# Designing a minibinder against a single-strand DNA-binding protein

The target was a single-strand DNA-binding protein from Dermacoccaceae.

Target sequence: MTTTPPPDTLVHCNEVHLIGVVRAEPEVRTLPSGDEIVALRVAVERAAADRRSARSPRSDLFDVTCFSAATRRTGRSLADGDLVELRGAMRRNVRRGPGGVTSRMDLEARTLSRRSPRRSAG

Starting binder sequence: DEEERRELRRKLRSLREWAKRFGREAAKNPEERRKYEELEREIERAEKNGPSKEDYLRLLKKFIELLGASESWSAEEYMLALIDLQRFLEENQ

In silico complex, binder last:
């Protein structure tokens, strides 16, 4: 009597890893609750293999949100031009209203590390 | 407990300020403005009457509904309110 091994259990995964450059000053945003988040914009260069023509964008710009005390602290310390490394998750926020359905994709940073020296002003 | 009630009052006060701002700046007609004003009064009552997590959740959802019914707000503010809701639910499973 042979036993069938159990099927592999697929683990759902939502993981993003980016290394890129902060654009603009990080912003502290206040939620309706009064809680604060830190919003960053991170530019990531496209590898040459990912550029299909000379007119393809050279980089992608991502909106990144810091919710935890640790990522907010790091986020507040960053400036335009800083190199950062982050790991996080993609989040999709969907609105249905009189004008129809809209959505926005945001990156939630689970970890955020400065990889540039701290003297990055401007 | 007392710390939790204090935290909920702070959240409700902040939500009331948002409702006030949107009633003044985003409402395009008297009916819309009246809905925001009524929400402000509901929030104030909850602040005074020993607020619960259920009070905050209900009132935040009403605020989000008002934002969703109006075309005079930006997608950013709606998204910030949805973020607040999601975080509150996750923290209070």
């Amino acid at each position: 009597m042979t036993t069938t091994p159990p099927p592999d259990t697929l683990v759902h995964c939502n993981e993003v890893h980016l290394i890129g450059v902060v654009r603009a000053e990080p912003e502290v945003r206040t939620l309706p609750s009064g809680d604060e988040i830190v919003a960053l914009r991170v530019a990531v260069e496209r590898a040459a293999a990912d550029r299909r023509s000379a007119r393809s964008p050279r980089s992608d710009l991502f909106d990144v949100t810091c919710f935890s005390a640790a990522t907010r602290r790091t986020g507040r310390s960053l400036a335009d031009g800083d190199l950062v490394e982050l790991r996080g998750a993609m989040r999709r926020n969907v609105r249905r209203g009189p004008g129809g359905v809209t959505s926005r994709m945001d990156l939630e940073a689970r970890t955020l590390s400065r990889r540039s020296p701290r003297r990055s002003a401007g | 407990d007392e710390e939790e009630r204090r935290e909920l009052r702070r959240k409700l006060r902040s939500l009331r300020e948002w409702a006030k701002r949107f009633g003044r700046e985003a409402a395009k007609n008297p009916e819309e403005r009246r809905k925001y004003e009524e929400l402000e009064r509901e929030i104030e009552r909850a602040e005074k009457n020993g607020p619960s997590k259920e009070d905050y959740l209900r009132l935040l959802k009403k605020f989000i509904e008002l934002l969703g019914a109006s075309e005079s707000w930006s997608a950013e503010e709606y998204m910030l309110a949805l973020i607040d809701l999601q975080r509150f639910l996750e923290e209070n499973q």

All structures and binding outcomes described here were predicted by computer, and none was measured.

## Around the target's Pro32–Ser33 loop

The binder mutant carrying D55A and R87Y was predicted to bind about as strongly as the starting design, which was retained. Arg87, on helix 4, had formed a salt bridge with target Asp35 and rested against target Phe67. Tyrosine packed against both, perhaps offsetting the lost charge pair. Position 55 made no steady contact in either form.

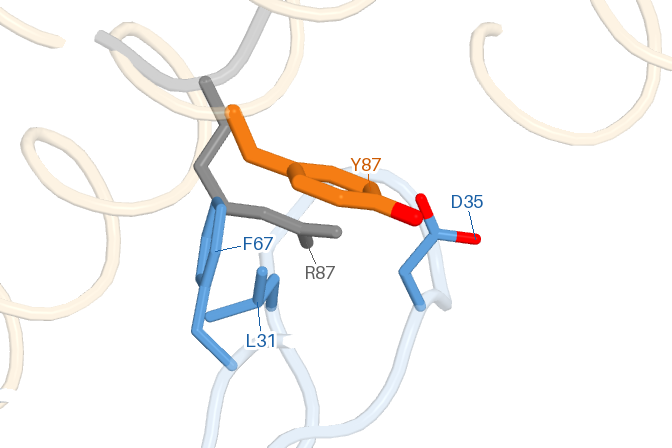
R87Y beside target Leu31, Asp35 and Phe67, with the old side chain gray, the new one orange and target residues blue. These views use one predicted model apiece and draw its polar contacts as dashes; the text follows the consensus of the predictions, so the two can differ.

Once the binder acquired E7P, S14A, L80E and D84N, the complex was predicted to be far less stable, and no reliable pose emerged. Binder Ser14 and Asp84 had hydrogen-bonded to the target loop region, while Leu80 had covered target Leu31. Disturbing these contacts, or placing proline in helix 1, could have been responsible.

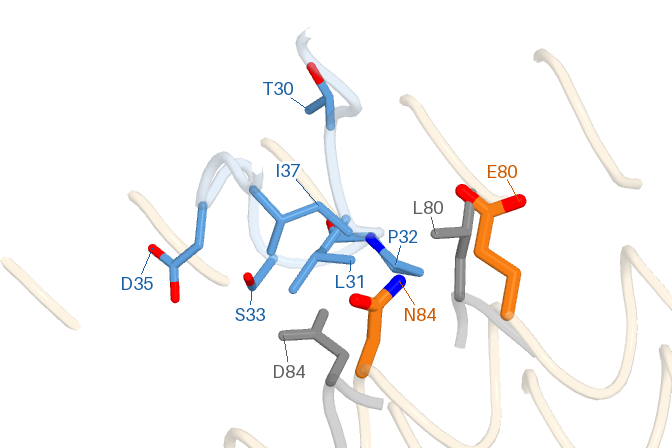
D84N and L80E, laid onto the earlier pose, near target Leu31, Pro32 and Ser33.

## Helix 4 and the target's strands

Given M79E and L82Q, the mutant was expected to surpass the starting design, and it became the best design so far. Met79 had packed against target Asn93 and Arg104. Glutamate instead formed a salt bridge with that arginine, which plausibly outweighed its closeness to the negative target Asp106. Position 82 only grazed the target before and after.

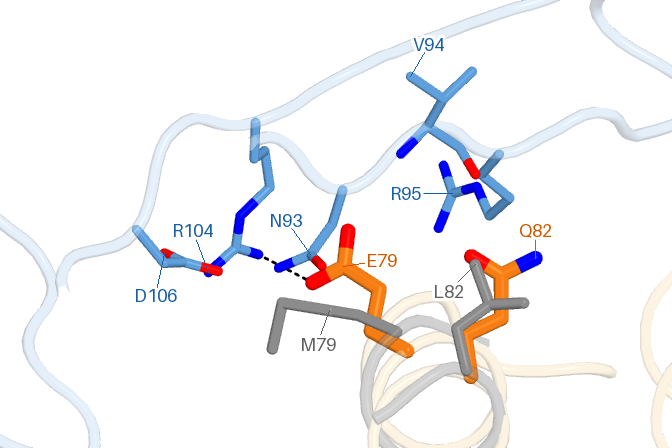
M79E and L82Q near target Asn93, Val94, Arg104 and Asp106.

The combination of D1S, Y78H, I83L and Q86R helped predicted binding and was carried forward. Gln86 had lacked a steady partner, whereas arginine packed against target Phe67 and Arg91 and formed salt bridges with target Asp106 and Glu108. Reaching this acidic pair was the likeliest benefit, although it was not tested alone. His78 preserved a hydrogen bond to the backbone of target Arg96, Leu83 stayed on target Phe67, and Ser1 made no steady contact.

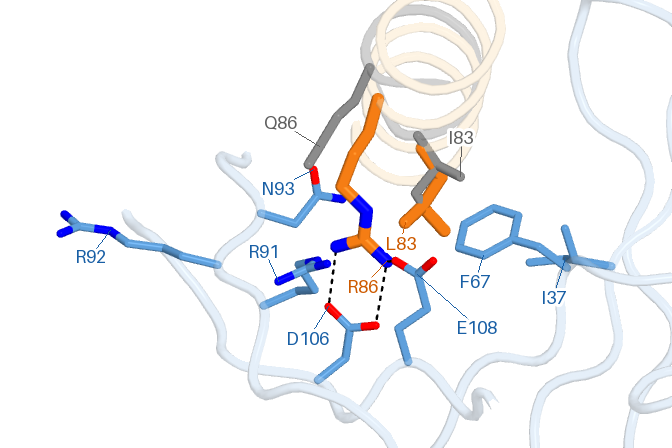
Q86R and I83L near target Phe67, Arg91, Asp106 and Glu108.

With H78Y and Q82V, modelled binding weakened. Tyr78 packed against target Val94 and Arg95 but lacked histidine's hydrogen bond to target Arg96, and Val82 lost most of glutamine's contact with target Val94. Tyrosine had made that hydrogen bond in an earlier design, so its behavior apparently depended on its neighbors.

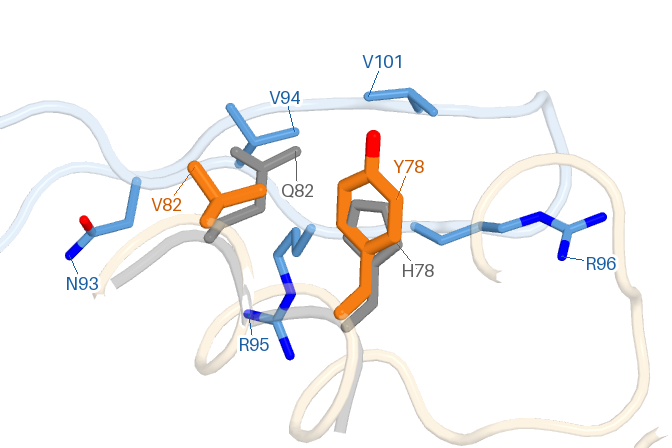
H78Y and Q82V near target Val94, Arg95 and Arg96.

## Contacts spanning the loop and strands

The mutant with R10V, L60I, D84E and E90Y was predicted to bind less strongly than the best design so far. Glu84 kept aspartate's contacts, but position 60 left target Pro32 and position 90 lost its salt bridge to target Arg91. Arg10 had been marginal. Binder Lys11 and Ser14 also lost packing against target Ser33, suggesting a looser hold on the loop.

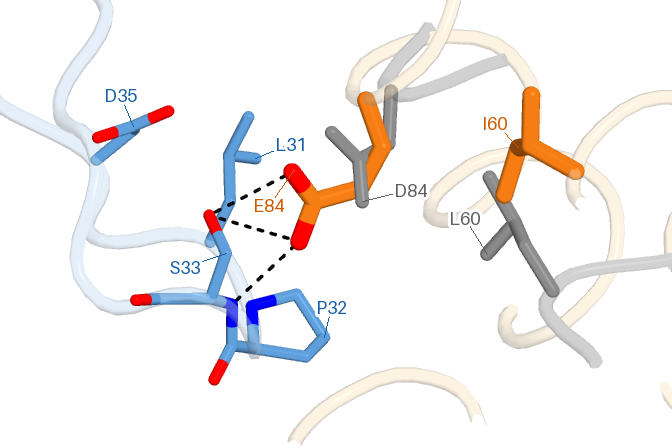
D84E and L60I near target Leu31, Pro32, Ser33 and Asp35.

When the binder acquired G68E, H78Y, Q82K and R87Y, the computed complex was less stable. Glu68 gained packing against target Arg96, but positions 78 and 82 largely disengaged, and Tyr87 gave up the salt bridge to target Asp35. Since tyrosine at 87 had been tolerated earlier, the losses at 78 and 82 may have mattered more.

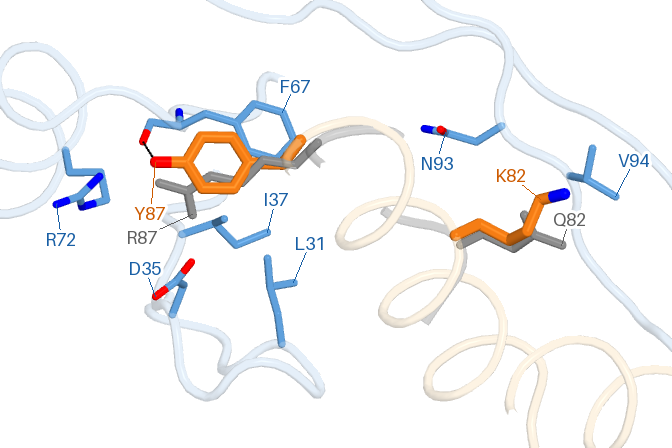
R87Y and Q82K near target Asp35, Phe67 and Val94.

Given L60F and L80W, the mutant was expected to fall short of the best design so far. Both larger side chains reached further, Phe60 to target Ser33 and Trp80 to target Ile37 and Thr65. However, binder Tyr56 lost its hydrogen bond and packing with target Ser33. The added bulk may have displaced an existing fit.

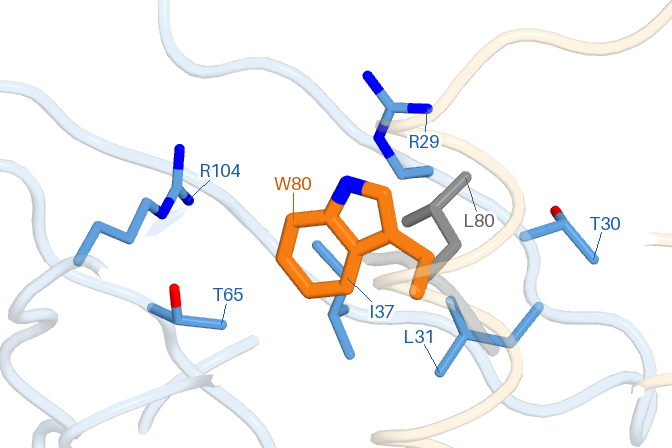
L80W near target Arg29, Leu31, Ile37 and Thr65.

The Q82A and R86N mutations hurt predicted binding. Asn86 hydrogen-bonded to target Asn93 but, being short and neutral, did not replace arginine's salt bridges to target Asp106 and Glu108. Ala82 retained only a slight touch on target Val94.

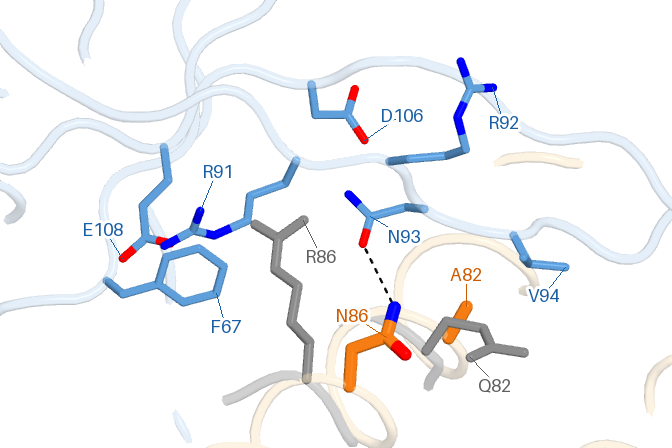
R86N and Q82A near target Asn93, Val94, Asp106 and Glu108.

With L15V and E76L, binding was predicted to weaken. Val15 kept the backbone hydrogen bond to target Pro32 and added packing there, while position 76 remained peripheral. These local contacts did not explain the decline, although binder Tyr56 and Leu60 both lost their hold on the target loop.

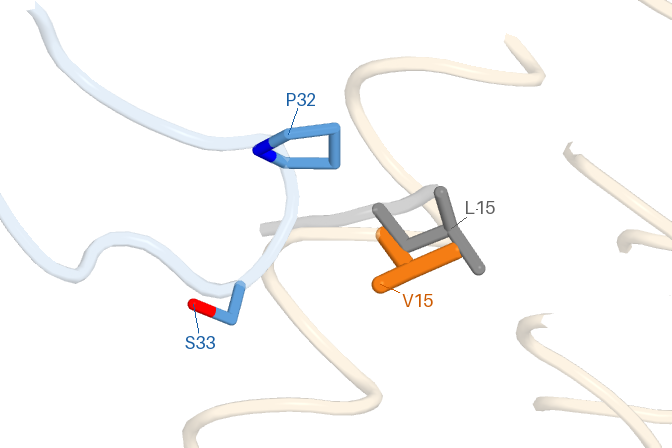
L15V beside target Pro32 and Ser33.

## Around target Phe67 and its acidic neighbors

The mutant with R86W and R87Y was expected to bind far less strongly. Trp86 lay against target Arg91 and Glu108, and Tyr87 against target Phe67 and Glu108, but the salt bridges of both arginines were gone. Aromatic packing seemed a poor substitute for positive charge when both were replaced.

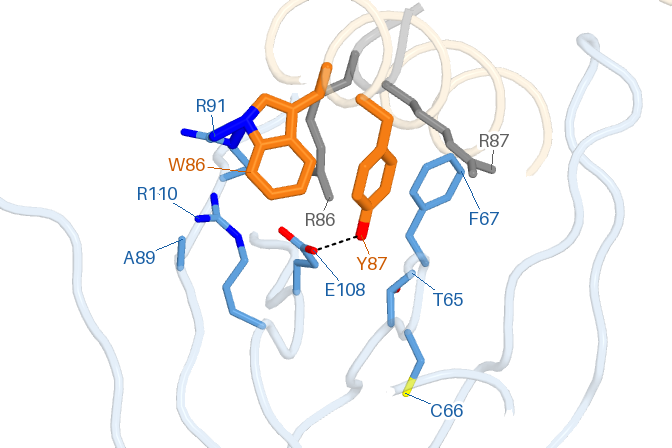
R86W and R87Y near target Phe67, Arg91 and Glu108.

After the binder acquired L60M, A75V, L83V and R87M, the modelled complex was far less stable. All the new side chains found packing partners, but Met87 could not form a salt bridge with target Asp35. Binder Tyr56 also left target Ser33, and binder Leu80 left target Arg29, so the cost may have been spread across the interface.

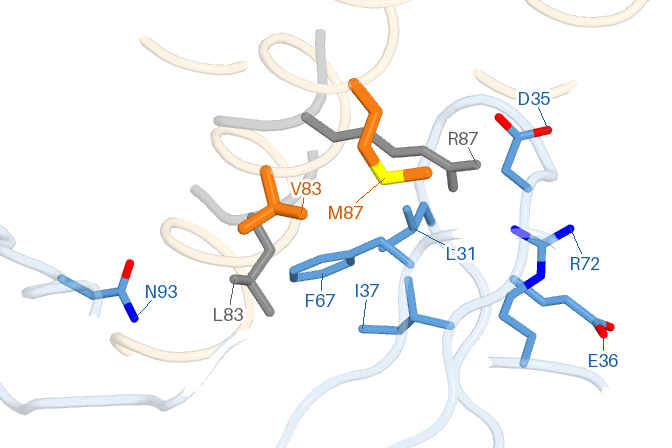
R87M and L83V near target Leu31, Asp35 and Phe67.

Given K11T, L15I, D84L and R87H, the mutant was expected to fall far short of the best design so far, and it could not be placed with confidence. Lys11 and Arg87 had both paired with target Asp35, and leucine could not reproduce Asp84's hydrogen bonds to target Ser33. Much of the polar attachment to this region was probably removed at once.

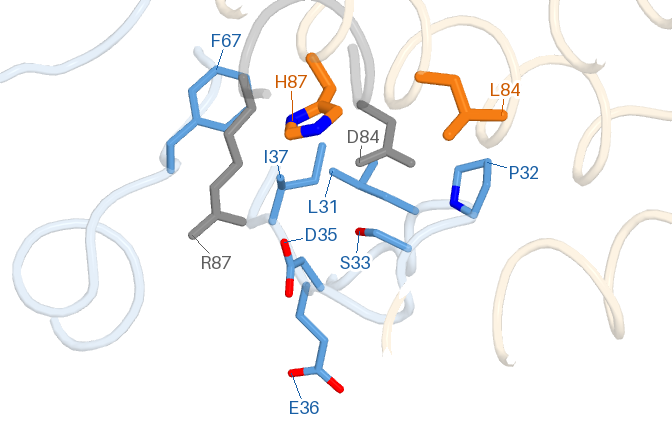
D84L and R87H, laid onto the earlier pose, near target Ser33, Asp35 and Phe67.

The F63L and R86V mutations hurt computed binding. Leu63 settled against target Pro32, but Val86 made no steady contact, presumably being too short to reach arginine's former partners. This again pointed to the value of a long, positive side chain at 86.

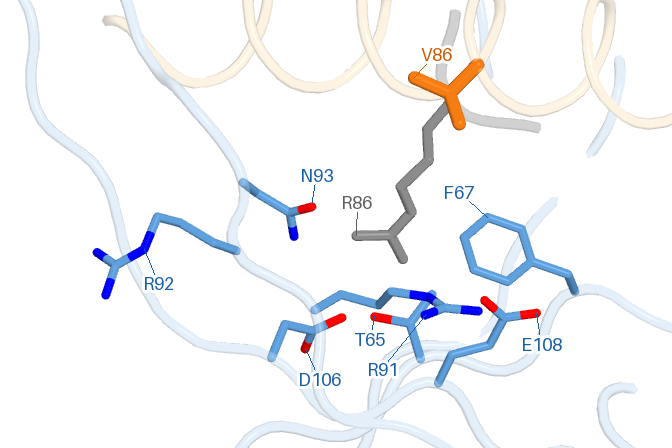
R86V near target Phe67, Arg91, Asp106 and Glu108.

With A81M, R86L, R87F and E90A, predicted binding weakened greatly. Met81 packed against target Pro32, the others all touched target Phe67, and Phe87 also reached target Leu31 and Ile37. Yet the salt bridges from positions 86, 87 and 90 disappeared, and broader hydrophobic contact apparently did not compensate.

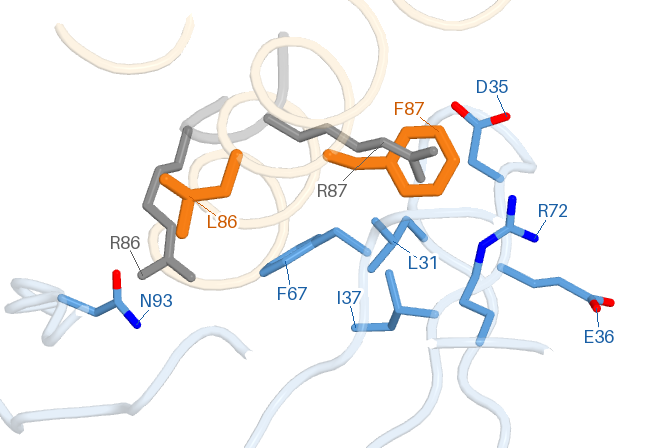
R87F and R86L near target Leu31, Asp35, Ile37 and Phe67.

## Around target Arg96, Arg95 and Arg29

The mutant with G68E and E90D was predicted to bind more strongly and became the best design so far. Gly68, on helix 3, had scarcely reached target Arg96, whereas glutamate packed against it, bringing a complementary charge but no salt bridge. Asp90 lost the salt bridge to target Arg91 and stayed near target Glu108. The new packing was a plausible benefit, but G68E had also appeared in an unsuccessful mutant, and neither mutation was tested alone.

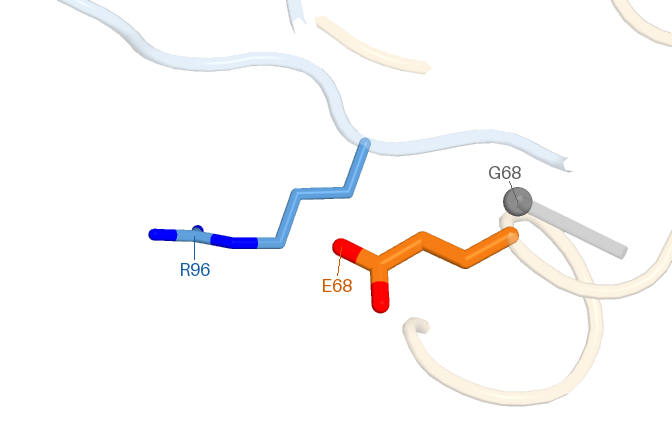
G68E beside target Arg96.

Once the binder acquired E76D and D84Y, the complex was predicted to be far less stable, with no dependable pose. Glu76 had formed a salt bridge with target Arg29, and Asp84 had fitted against target Leu31, Pro32 and Ser33. A shorter acid might have missed the arginine, while tyrosine probably disrupted the hydrogen bonds to the loop.

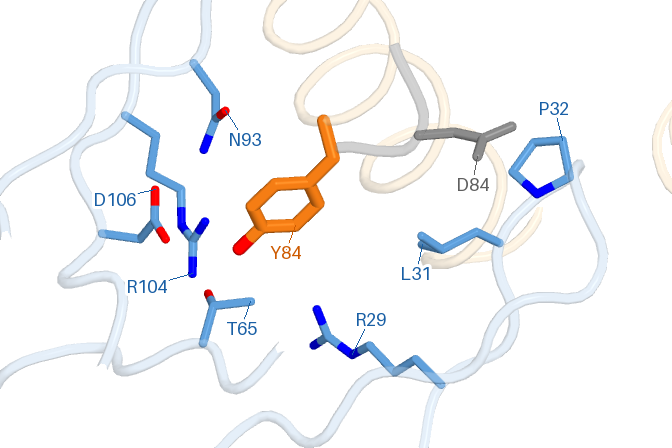
D84Y, laid onto the earlier pose, near target Arg29, Leu31 and Pro32.

Given H78W and A81M, the mutant was expected to trail the best design so far by a wide margin. Trp78 kept histidine's contact with target Arg95 and added a hydrogen bond to the backbone of target Val94, while Met81 packed against target Pro32. However, binder Glu76 lost its salt bridge and binder Leu80 left target Leu31, suggesting that the bulkier residues shifted helix 4.

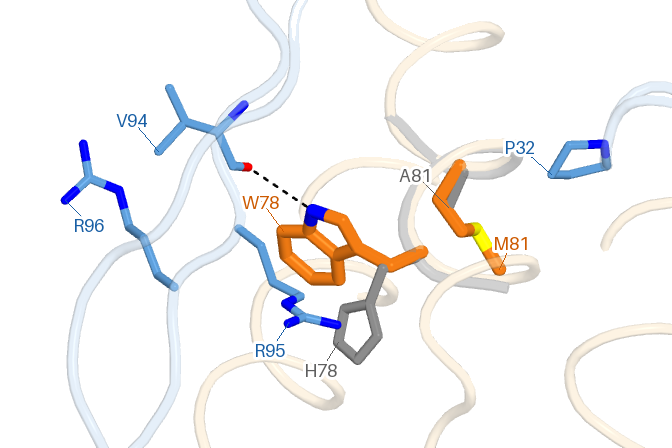
H78W and A81M near target Pro32, Val94 and Arg95.

The combination of E68D, E71W, E79D and L80R severely hurt modelled binding. Asp68 stayed on target Arg96, and Trp71 extended the contact around target Pro98. Glu79 had bridged target Arg29 and Arg104, but the shorter aspartate reached only the latter. Arg80 gained a hydrogen bond to the backbone of target Thr30, yet left target Leu31 and placed a probably repulsive charge beside target Arg29.

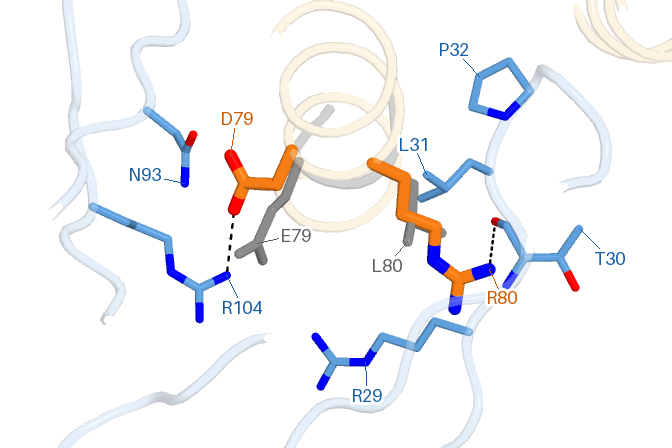
L80R and E79D near target Arg29, Thr30, Leu31 and Arg104.

## The whole interface

The best design overall carried D1S, G68E, Y78H, M79E, L82Q, I83L, Q86R and E90D. It was predicted to bind far better than the starting design, with a confidently modelled interface.

Final binder sequence: SEEERRELRRKLRSLREWAKRFGREAAKNPEERRKYEELEREIERAEKNGPSKEDYLRLLKKFIELLEASESWSAEEHELAQLDLRRFLDENQ

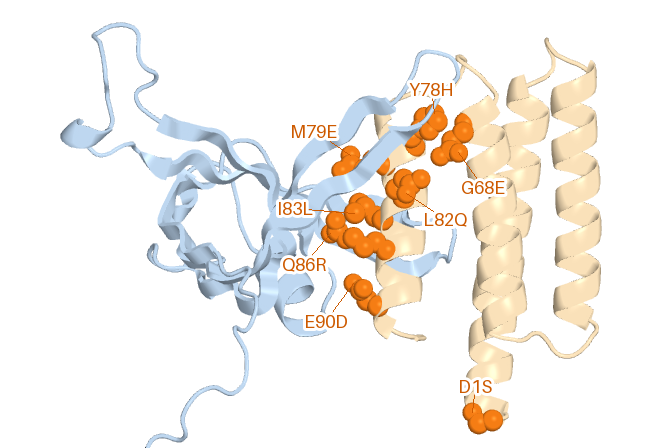
The final complex, with the target pale blue, the binder pale orange and side chains that differ from the start as orange spheres.

Because mutations came in groups, the preferences of single positions remained inferences. At the target loop, the predictions favored hydrogen bonds from binder Ser14, Tyr56 and especially the short, acidic Asp84, with Lys11 pairing with target Asp35. Along the strands, they favored complementary charges with enough reach: Glu79 for target Arg29 and Arg104, Glu76 for target Arg29, and Arg86 for target Asp106 and Glu108. Moderate hydrophobic side chains suited binder positions 80 and 83, against target Leu31 and Phe67, while binder His78 and Glu68 lay against target Arg95 and Arg96. Binder Arg87 was retained beside target Phe67, although tyrosine had been tolerated there in the starting design.

The predictions disfavored combinations that replaced binder Asp84 or Arg86, put charge at position 80, or added bulk at 78, 80 or 81. Extra packing repeatedly failed to improve predicted binding when established salt bridges or loop hydrogen bonds were given up for more hydrophobic side chains.